# Substitutions in an antibody Fv modelled against a Caulobacterales DUF559 protein

The starting design is an antibody Fv that sits across a largely helical face of its target, a DUF559 domain-containing protein from Caulobacterales. Nothing here is measured: the structures are predictions, and each effect comes from comparing the computed quality of one modelled interface with another.

Target: MNRTALARRLRQRQTFAEKALWTLVRNRRLGGFKFQRQAVIDRYIVDFVCESAKVIVELDGAAHDGREEHDANRARILEPCGYLVLRFRNEQVLVDPGGTTDEILTVLRMGRA

Starting design: VH: EVQLQESGPSLVKPSQTLSLTCSVTGDSISSGDLSWIRKFPGNKLEYMGYIDYDDDTDYHPSLKSRISITRDTSKNQYYLQLNSVTTEDTATYYCASWDGDVWGAGTTVTVSS VL: DIVLTQSPATLSVTPGDSVSLSCRASQSVYGFLHWYQQKSHESPRLLIKYAYTLMSGIPSRFSGSGSGTDFTLSINSVETEDFGMYFCQQSLLDPETFGGGTKLEIK

Structure prediction before any mutation:
Amino acid sequence: MNRTALARRLRQRQTFAEKALWTLVRNRRLGGFKFQRQAVIDRYIVDFVCESAKVIVELDGAAHDGREEHDANRARILEPCGYLVLRFRNEQVLVDPGGTTDEILTVLRMGRA
Amino acid sequence: EVQLQESGPSLVKPSQTLSLTCSVTGDSISSGDLSWIRKFPGNKLEYMGYIDYDDDTDYHPSLKSRISITRDTSKNQYYLQLNSVTTEDTATYYCASWDGDVWGAGTTVTVSS
Amino acid sequence: DIVLTQSPATLSVTPGDSVSLSCRASQSVYGFLHWYQQKSHESPRLLIKYAYTLMSGIPSRFSGSGSGTDFTLSINSVETEDFGMYFCQQSLLDPETFGGGTKLEIK
């Protein structure tokens, strides 16, 4: 497989992982919490956010040097605003959607105690 | 806890509109999507579509031109409307929770002259 | 649409036998595959969600395996109450789709 075909498959896989996670959390499906996707918070567009619980959920694609620094910088800005940022690998969401939702729900419920 | 019950005519003539109601008892209907599924003679199941918490709908492509799924939150009821029926629409119709954990008992509809 | 192909169409067994039912997806559904049982004159019953997660109240003789395109429902030591139809369903891409079913019947 050439690099162009590999890059296309990785982008397509990220698309499926985003759709998969949205399917799990949309329409208050996860514990009655409302999520929004592609929301603007400060200067960033985040993958998913539950504003009532101040929880952001981000999908990590293939690891890159710039991505790791970008992710650290984003968390450094968003956490002082009161948001907790959860990160999942694309494969984690796709292969184990049940475990992914359990982890997110645990965090969501801590904010309601 | 949540119980679903379908109701409507058992016989509909070709070219008419099939109208079914799903009544929800127990918990409120705000706890996720509600789906309509039908089972044809010969045990084939077809996912017809759903309506979500925000009244957004998604329909099976083969039905999109003639299906309508709606709800009335004041009555805890969901509705299926299928226009221009033919004998091929003869089936047992079910409503179900989004996760497939709760199903109605089903109502058999025959389309015949 | 994602097509789910179940095999065999009919499986005739004696109580006490162990069986495996196959579901194959036309494209990857990853872990978003679910299994239902439907006995005569009953509504479908969800047995397993997300390929392997057994629903509450379902006997442990039922198990699920697979990922991607190939999935298996296993019943260890079939009991007389297990006879009926079994359907797989995918929930990754809209519209959600069902397999054609496998009829489990007494030999």

Numbering runs sequentially along each chain, without an antibody scheme. Binder residues are labelled VH or VL, and unlabelled residues belong to the target.

VL covers a mostly nonpolar patch where the helix carrying F16, A20 and L24 meets the helical stretch around L94 and P97. VL F32 lies between these segments, VL Y50 rests against L24, P97 and G98, VL Y30 against L94, and VL L93 against F16. The backbone of VL G31 hydrogen-bonds to that of L94.

VH faces a polar, positively charged loop. VH D33 forms salt bridges with R26 and R29, VH Y50 hydrogen-bonds to R26, and VH D52 to N27. VH Y53 lies along N27 and R28, and VH W98 along R29.

## 1. VL position 32

The first mutant changes F to L at position 32 of VL, and it scores far below the starting design. The original ring, in CDR-L1, touches A20, L24, L94 and P97. With leucine the complex cannot be placed reliably, so there are no new contacts to read. Leucine is also hydrophobic, but it may lack the reach and flat face needed to span both helical segments.

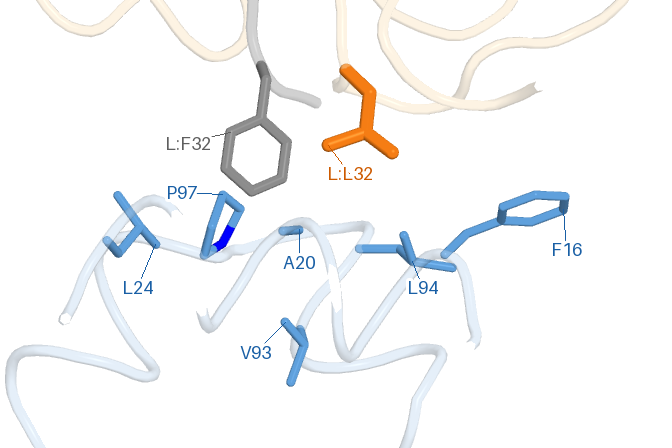
F to L at VL position 32 near target F16, A20, L24, V93, L94 and P97, with the old side chain gray, the new one orange and target residues blue. The close-ups each come from a single predicted structure, whose polar contacts are dashed; the description keeps to bonds found in a majority of the models.

## 2. VL position 31

Replacing G with L at position 31 of VL is strongly disfavored by the calculation. Glycine brings CDR-L1 close enough for a backbone hydrogen bond to L94, whereas the mutant has no trustworthy binding geometry. A side chain here probably crowds the target or strains a loop conformation that glycine adopts easily.

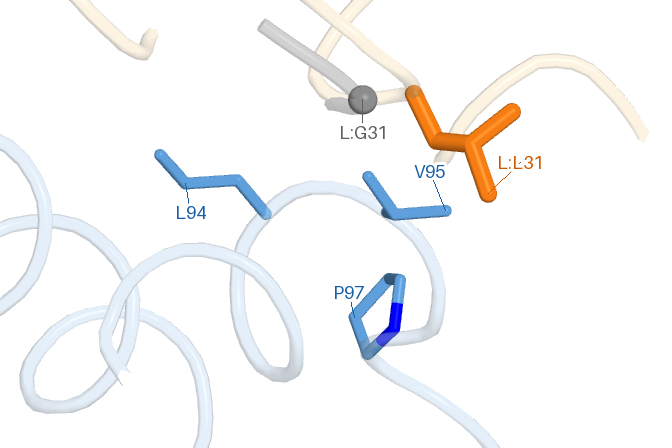
G to L at VL position 31, with target L94, V95 and P97.

## 3. VL position 53

With T to K at position 53 of VL, the mutant scores far above the starting design. The threonine, in CDR-L2, has no consistent partner on the target. The longer lysine lies against G98 and forms a salt bridge with D102, while its neighbor VL Y52 now rests on D96 and hydrogen-bonds to it.

The likely explanation is that lysine reaches an unused negative charge and helps seat the whole loop. This mutant becomes the best design so far, and VL K53 is carried forward.

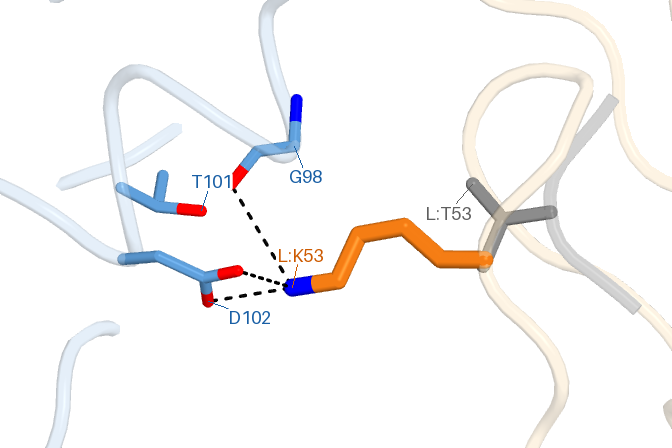
T to K at VL position 53, with target G98, T101 and D102.

## 4. VL position 32

Changing F to I at position 32 of VL puts the mutant far below the best design so far. In place of the ring's contacts with A20, L24, L94 and P97, the prediction offers only an uncertain placement. Leucine and isoleucine fare alike, which suggests that this site needs the size or shape of the ring as well as its hydrophobicity.

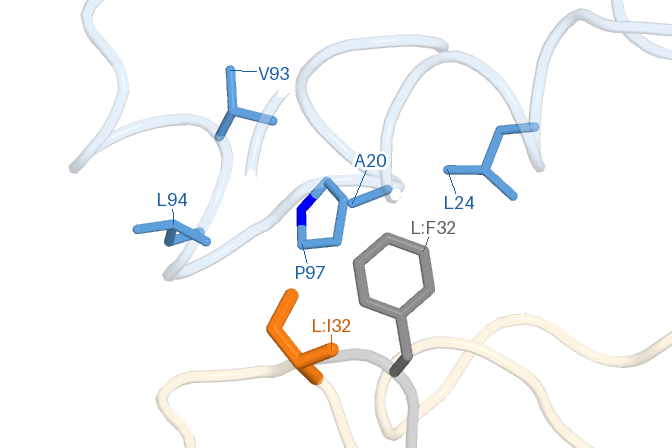
F to I at VL position 32, with target A20, L24, V93, L94 and P97.

## 5. VL position 52

The calculation disfavors Y to F at position 52 of VL. Tyrosine lies against D96 and hydrogen-bonds to it, while phenylalanine only grazes V95, and VL K53 loses its contact with G98. Since the substitution removes just the hydroxyl, that group appears to hold this part of CDR-L2 against the target.

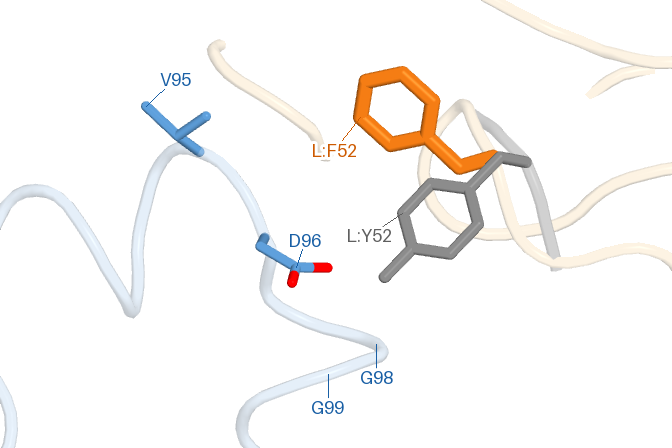
Y to F at VL position 52, with target V95, D96, G98 and G99.

## 6. VL position 30

A mutant with Y to D at position 30 of VL scores below the best design so far. The tyrosine covers L94 and V95, but aspartate reaches only L94, and VL F32 slips away from L24. A new salt bridge between VL D94 and K19 evidently does not compensate. A short, charged side chain is probably a poor cover for this nonpolar surface.

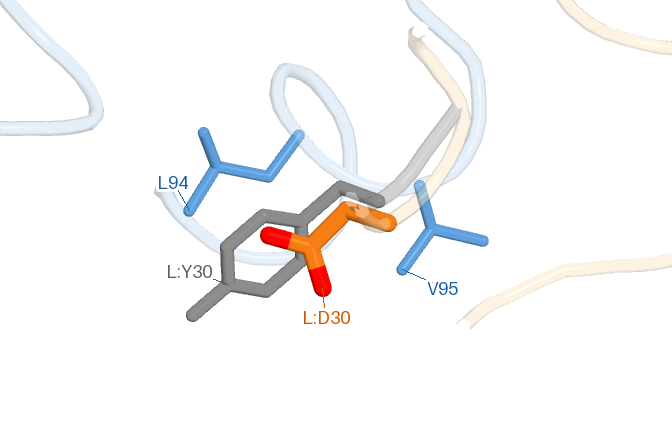
Y to D at VL position 30, with target L94 and V95.

## 7. VL position 92

Substituting L to M at position 92 of VL leaves the mutant about level with the best design so far. Leucine, in CDR-L3, only brushes A20 and L94, whereas methionine makes fuller contact with F16 and L94. Meanwhile VL F32 loses L24 and VL K53 loses G98, so the gains and losses may cancel. The substitution is not kept.

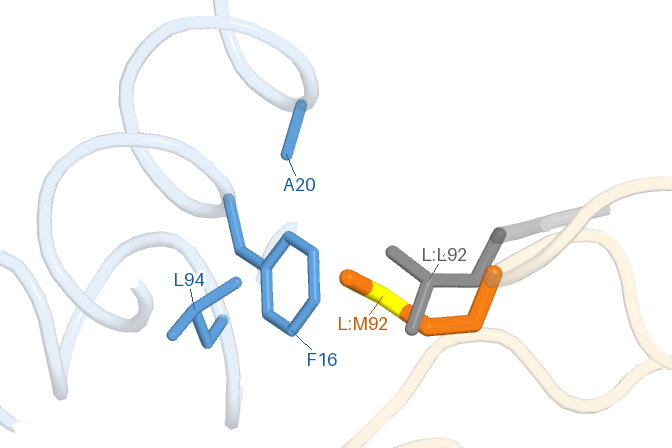
L to M at VL position 92, with target F16, A20 and L94.

## 8. VH position 98 and VL position 31

This mutant combines W to Y at position 98 of VH with G to H at position 31 of VL, and it scores far below the best design so far. Beforehand, the CDR-H3 tryptophan lies against R29 and the glycine makes its backbone bond to L94. Afterward, the complex is too uncertain to interpret. The earlier leucine result makes the loss of glycine a plausible cause, but the effect of the VH tyrosine cannot be separated from it.

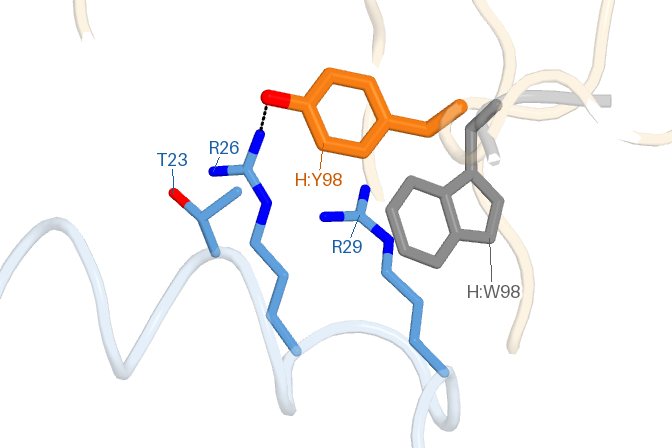
W to Y at VH position 98, with target T23, R26 and R29.

## 9. VH position 56 and VL position 92

Together, D to S at position 56 of VH and L to I at position 92 of VL are favored by the calculation. Neither aspartate nor serine at the VH site engages the target consistently. In VL, leucine's glancing contact with A20 and L94 gives way to isoleucine nestled against F16 and A20.

A branched side chain fitting that helix is an attractive explanation, but neither substitution is tested alone, and methionine also reaches F16 with no net gain. Both substitutions join VL K53 in the new best design so far.

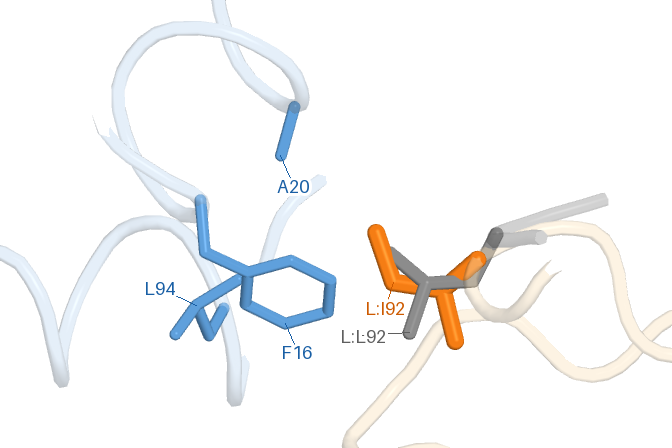
L to I at VL position 92, with target F16, A20 and L94.

## 10. VL position 52

The mutant carrying Y to T at position 52 of VL scores below the best design so far. By now the tyrosine hydrogen-bonds to the backbone of G99 as well as resting on and bonding to D96. Threonine holds none of these contacts, and VL K53 again loses G98. Taken with the phenylalanine result, this suggests that the site needs both a hydroxyl and a ring long enough to deliver it.

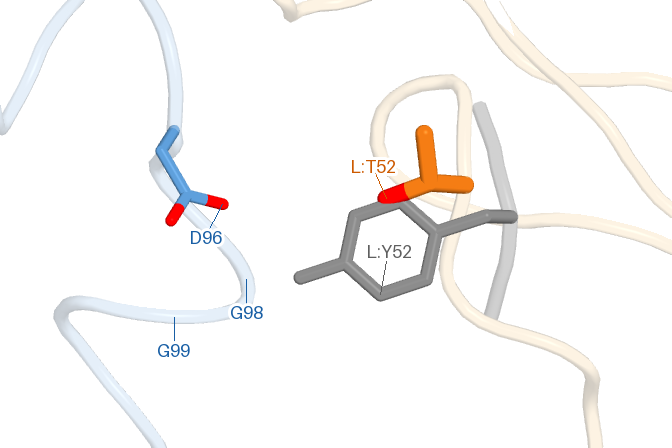
Y to T at VL position 52, with target D96, G98 and G99.

## 11. VH position 55

The calculation is essentially indifferent to D to G at position 55 of VH. This CDR-H2 position has no lasting contact with the target in either form, so there is probably little to gain or lose. The aspartate stays.

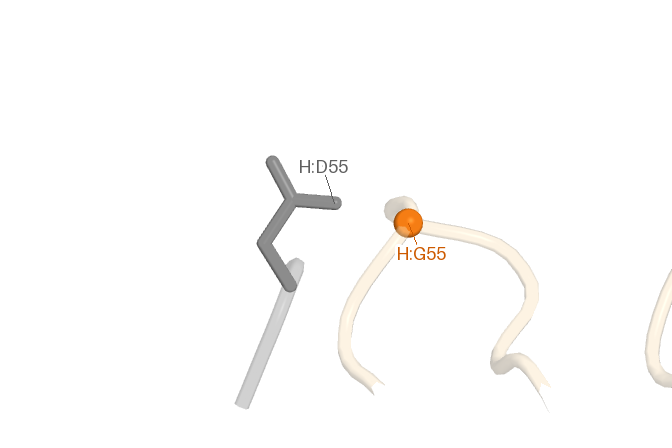
D to G at VH position 55, with no target residue near enough to be drawn.

## 12. VL position 94

With D to Y at position 94 of VL, the mutant scores about the same as the best design so far. The CDR-L3 aspartate only skims K19, and tyrosine finds no regular partner. That marginal charge pairing seems to contribute little, and the substitution is not carried forward.

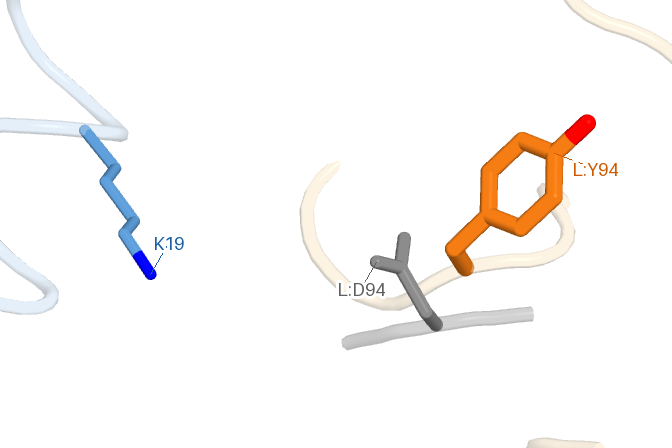
D to Y at VL position 94, with target K19.

## 13. VH position 33 and VL position 31

Pairing D to N at position 33 of VH with G to V at position 31 of VL is heavily disfavored. In the best design so far, the CDR-H1 aspartate hydrogen-bonds to N27 and forms a salt bridge with R29, and the glycine bonds to the L94 backbone. The mutant yields no dependable arrangement of the complex.

Removing the charge could matter, but this mutant does not isolate that effect. Every mutant that replaces VL G31 fares similarly, consistent with there being no room for a side chain.

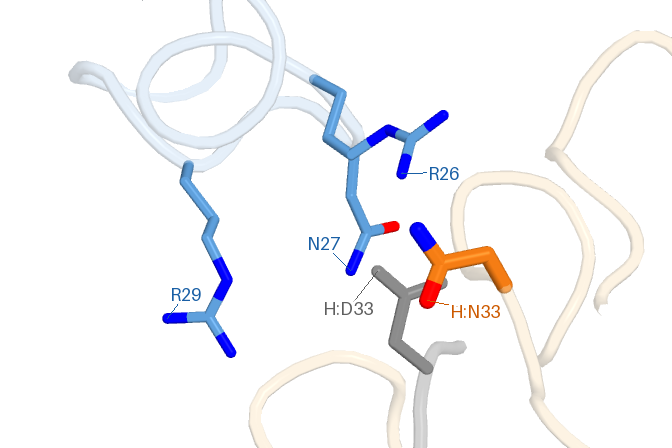
D to N at VH position 33, with target R26, N27 and R29.

## 14. VH position 52

Changing D to I at position 52 of VH gives a mutant that scores below the best design so far. The aspartate, which at this stage forms a salt bridge with R26, is replaced by a side chain that hardly reaches the arginine. VH Y53 gains contact with W22, and VH W98 with T23 and R26, but the added packing apparently cannot replace the charge pair.

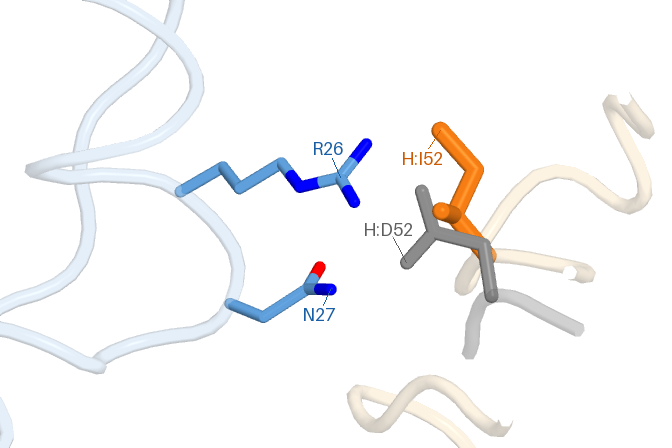
D to I at VH position 52, with target R26 and N27.

## 15. VH positions 52 and 54

A mutant with D to E at position 52 and D to G at position 54, both in VH, scores on a par with the best design so far. Glutamate preserves the salt bridge to R26 and adds a hydrogen bond to N27, while VH position 54 stays out of regular contact before and after. Set beside the isoleucine result, this suggests that negative charge matters more than exact length at VH position 52, although the second substitution could mask an effect. Neither is kept.

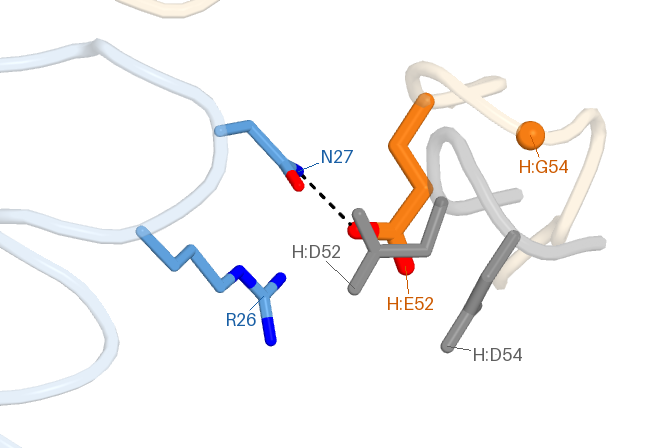
D to E at VH position 52 and D to G at VH position 54, with target R26 and N27.

## 16. VH position 33

The substitution D to R at position 33 of VH is disfavored by the calculation. Aspartate's hydrogen bond to N27 and salt bridge with R29 are replaced by a positive charge close to R29. Across the interface, VL Y52 also loses its bond to the G99 backbone. Repulsion between the arginines probably accounts for the decline and may shift the Fv a little.

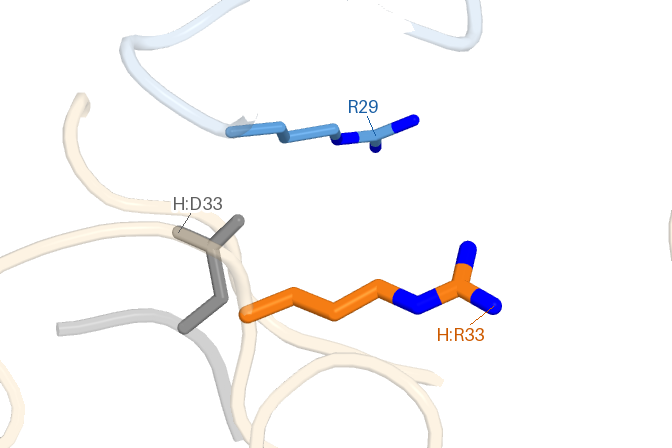
D to R at VH position 33 beside target R29, with the old binder laid onto the new pose.

## The final design

The best design overall is the mutant from trial 9, which carries T to K at position 53 and L to I at position 92 of VL, and D to S at position 56 of VH. It scores far above the starting design, although its interface is predicted with only moderate confidence.

Final design: VH: EVQLQESGPSLVKPSQTLSLTCSVTGDSISSGDLSWIRKFPGNKLEYMGYIDYDDSTDYHPSLKSRISITRDTSKNQYYLQLNSVTTEDTATYYCASWDGDVWGAGTTVTVSS VL: DIVLTQSPATLSVTPGDSVSLSCRASQSVYGFLHWYQQKSHESPRLLIKYAYKLMSGIPSRFSGSGSGTDFTLSINSVETEDFGMYFCQQSILDPETFGGGTKLEIK

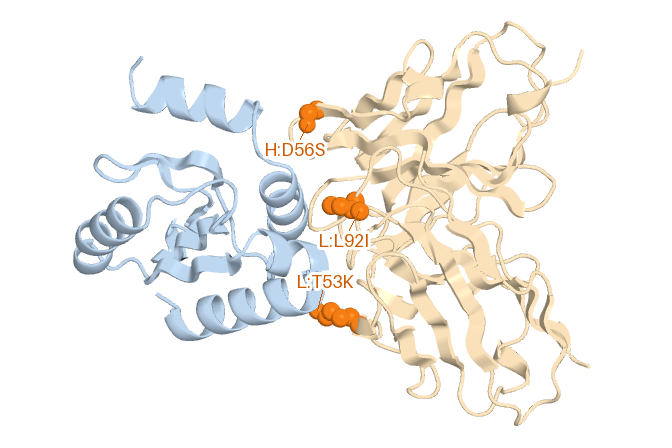
The whole final complex, with the target pale blue, the binder pale orange and the side chains that differ from the start as orange spheres.

## What this target wants from a binder

On the nonpolar patch, the predictions favor a phenylalanine ring at VL 32, glycine at VL 31 for the close approach to L94, and tyrosine over aspartate at VL 30. Isoleucine at VL 92 fits against F16 and A20, though its benefit is seen only together with serine at VH 56. VL Y50 and VL L93 also cover this patch but are untested.

Along the acidic edge, the predictions favor lysine at VL 53 to reach D102, the largest gain in the run, and tyrosine at VL 52 to bond with D96 and the G99 backbone. At the basic loop they favor negative charge, with aspartate at VH 33 facing R29 and aspartate or probably glutamate at VH 52 facing R26. VH 55 and VL 94 tolerate the substitutions tried, with no gain.

The changes the calculation argues against are a side chain at VL 31, an aliphatic replacement at VL 32, loss of the ring or hydroxyl at VL 52, a nonpolar residue at VH 52, and positive charge at VH 33.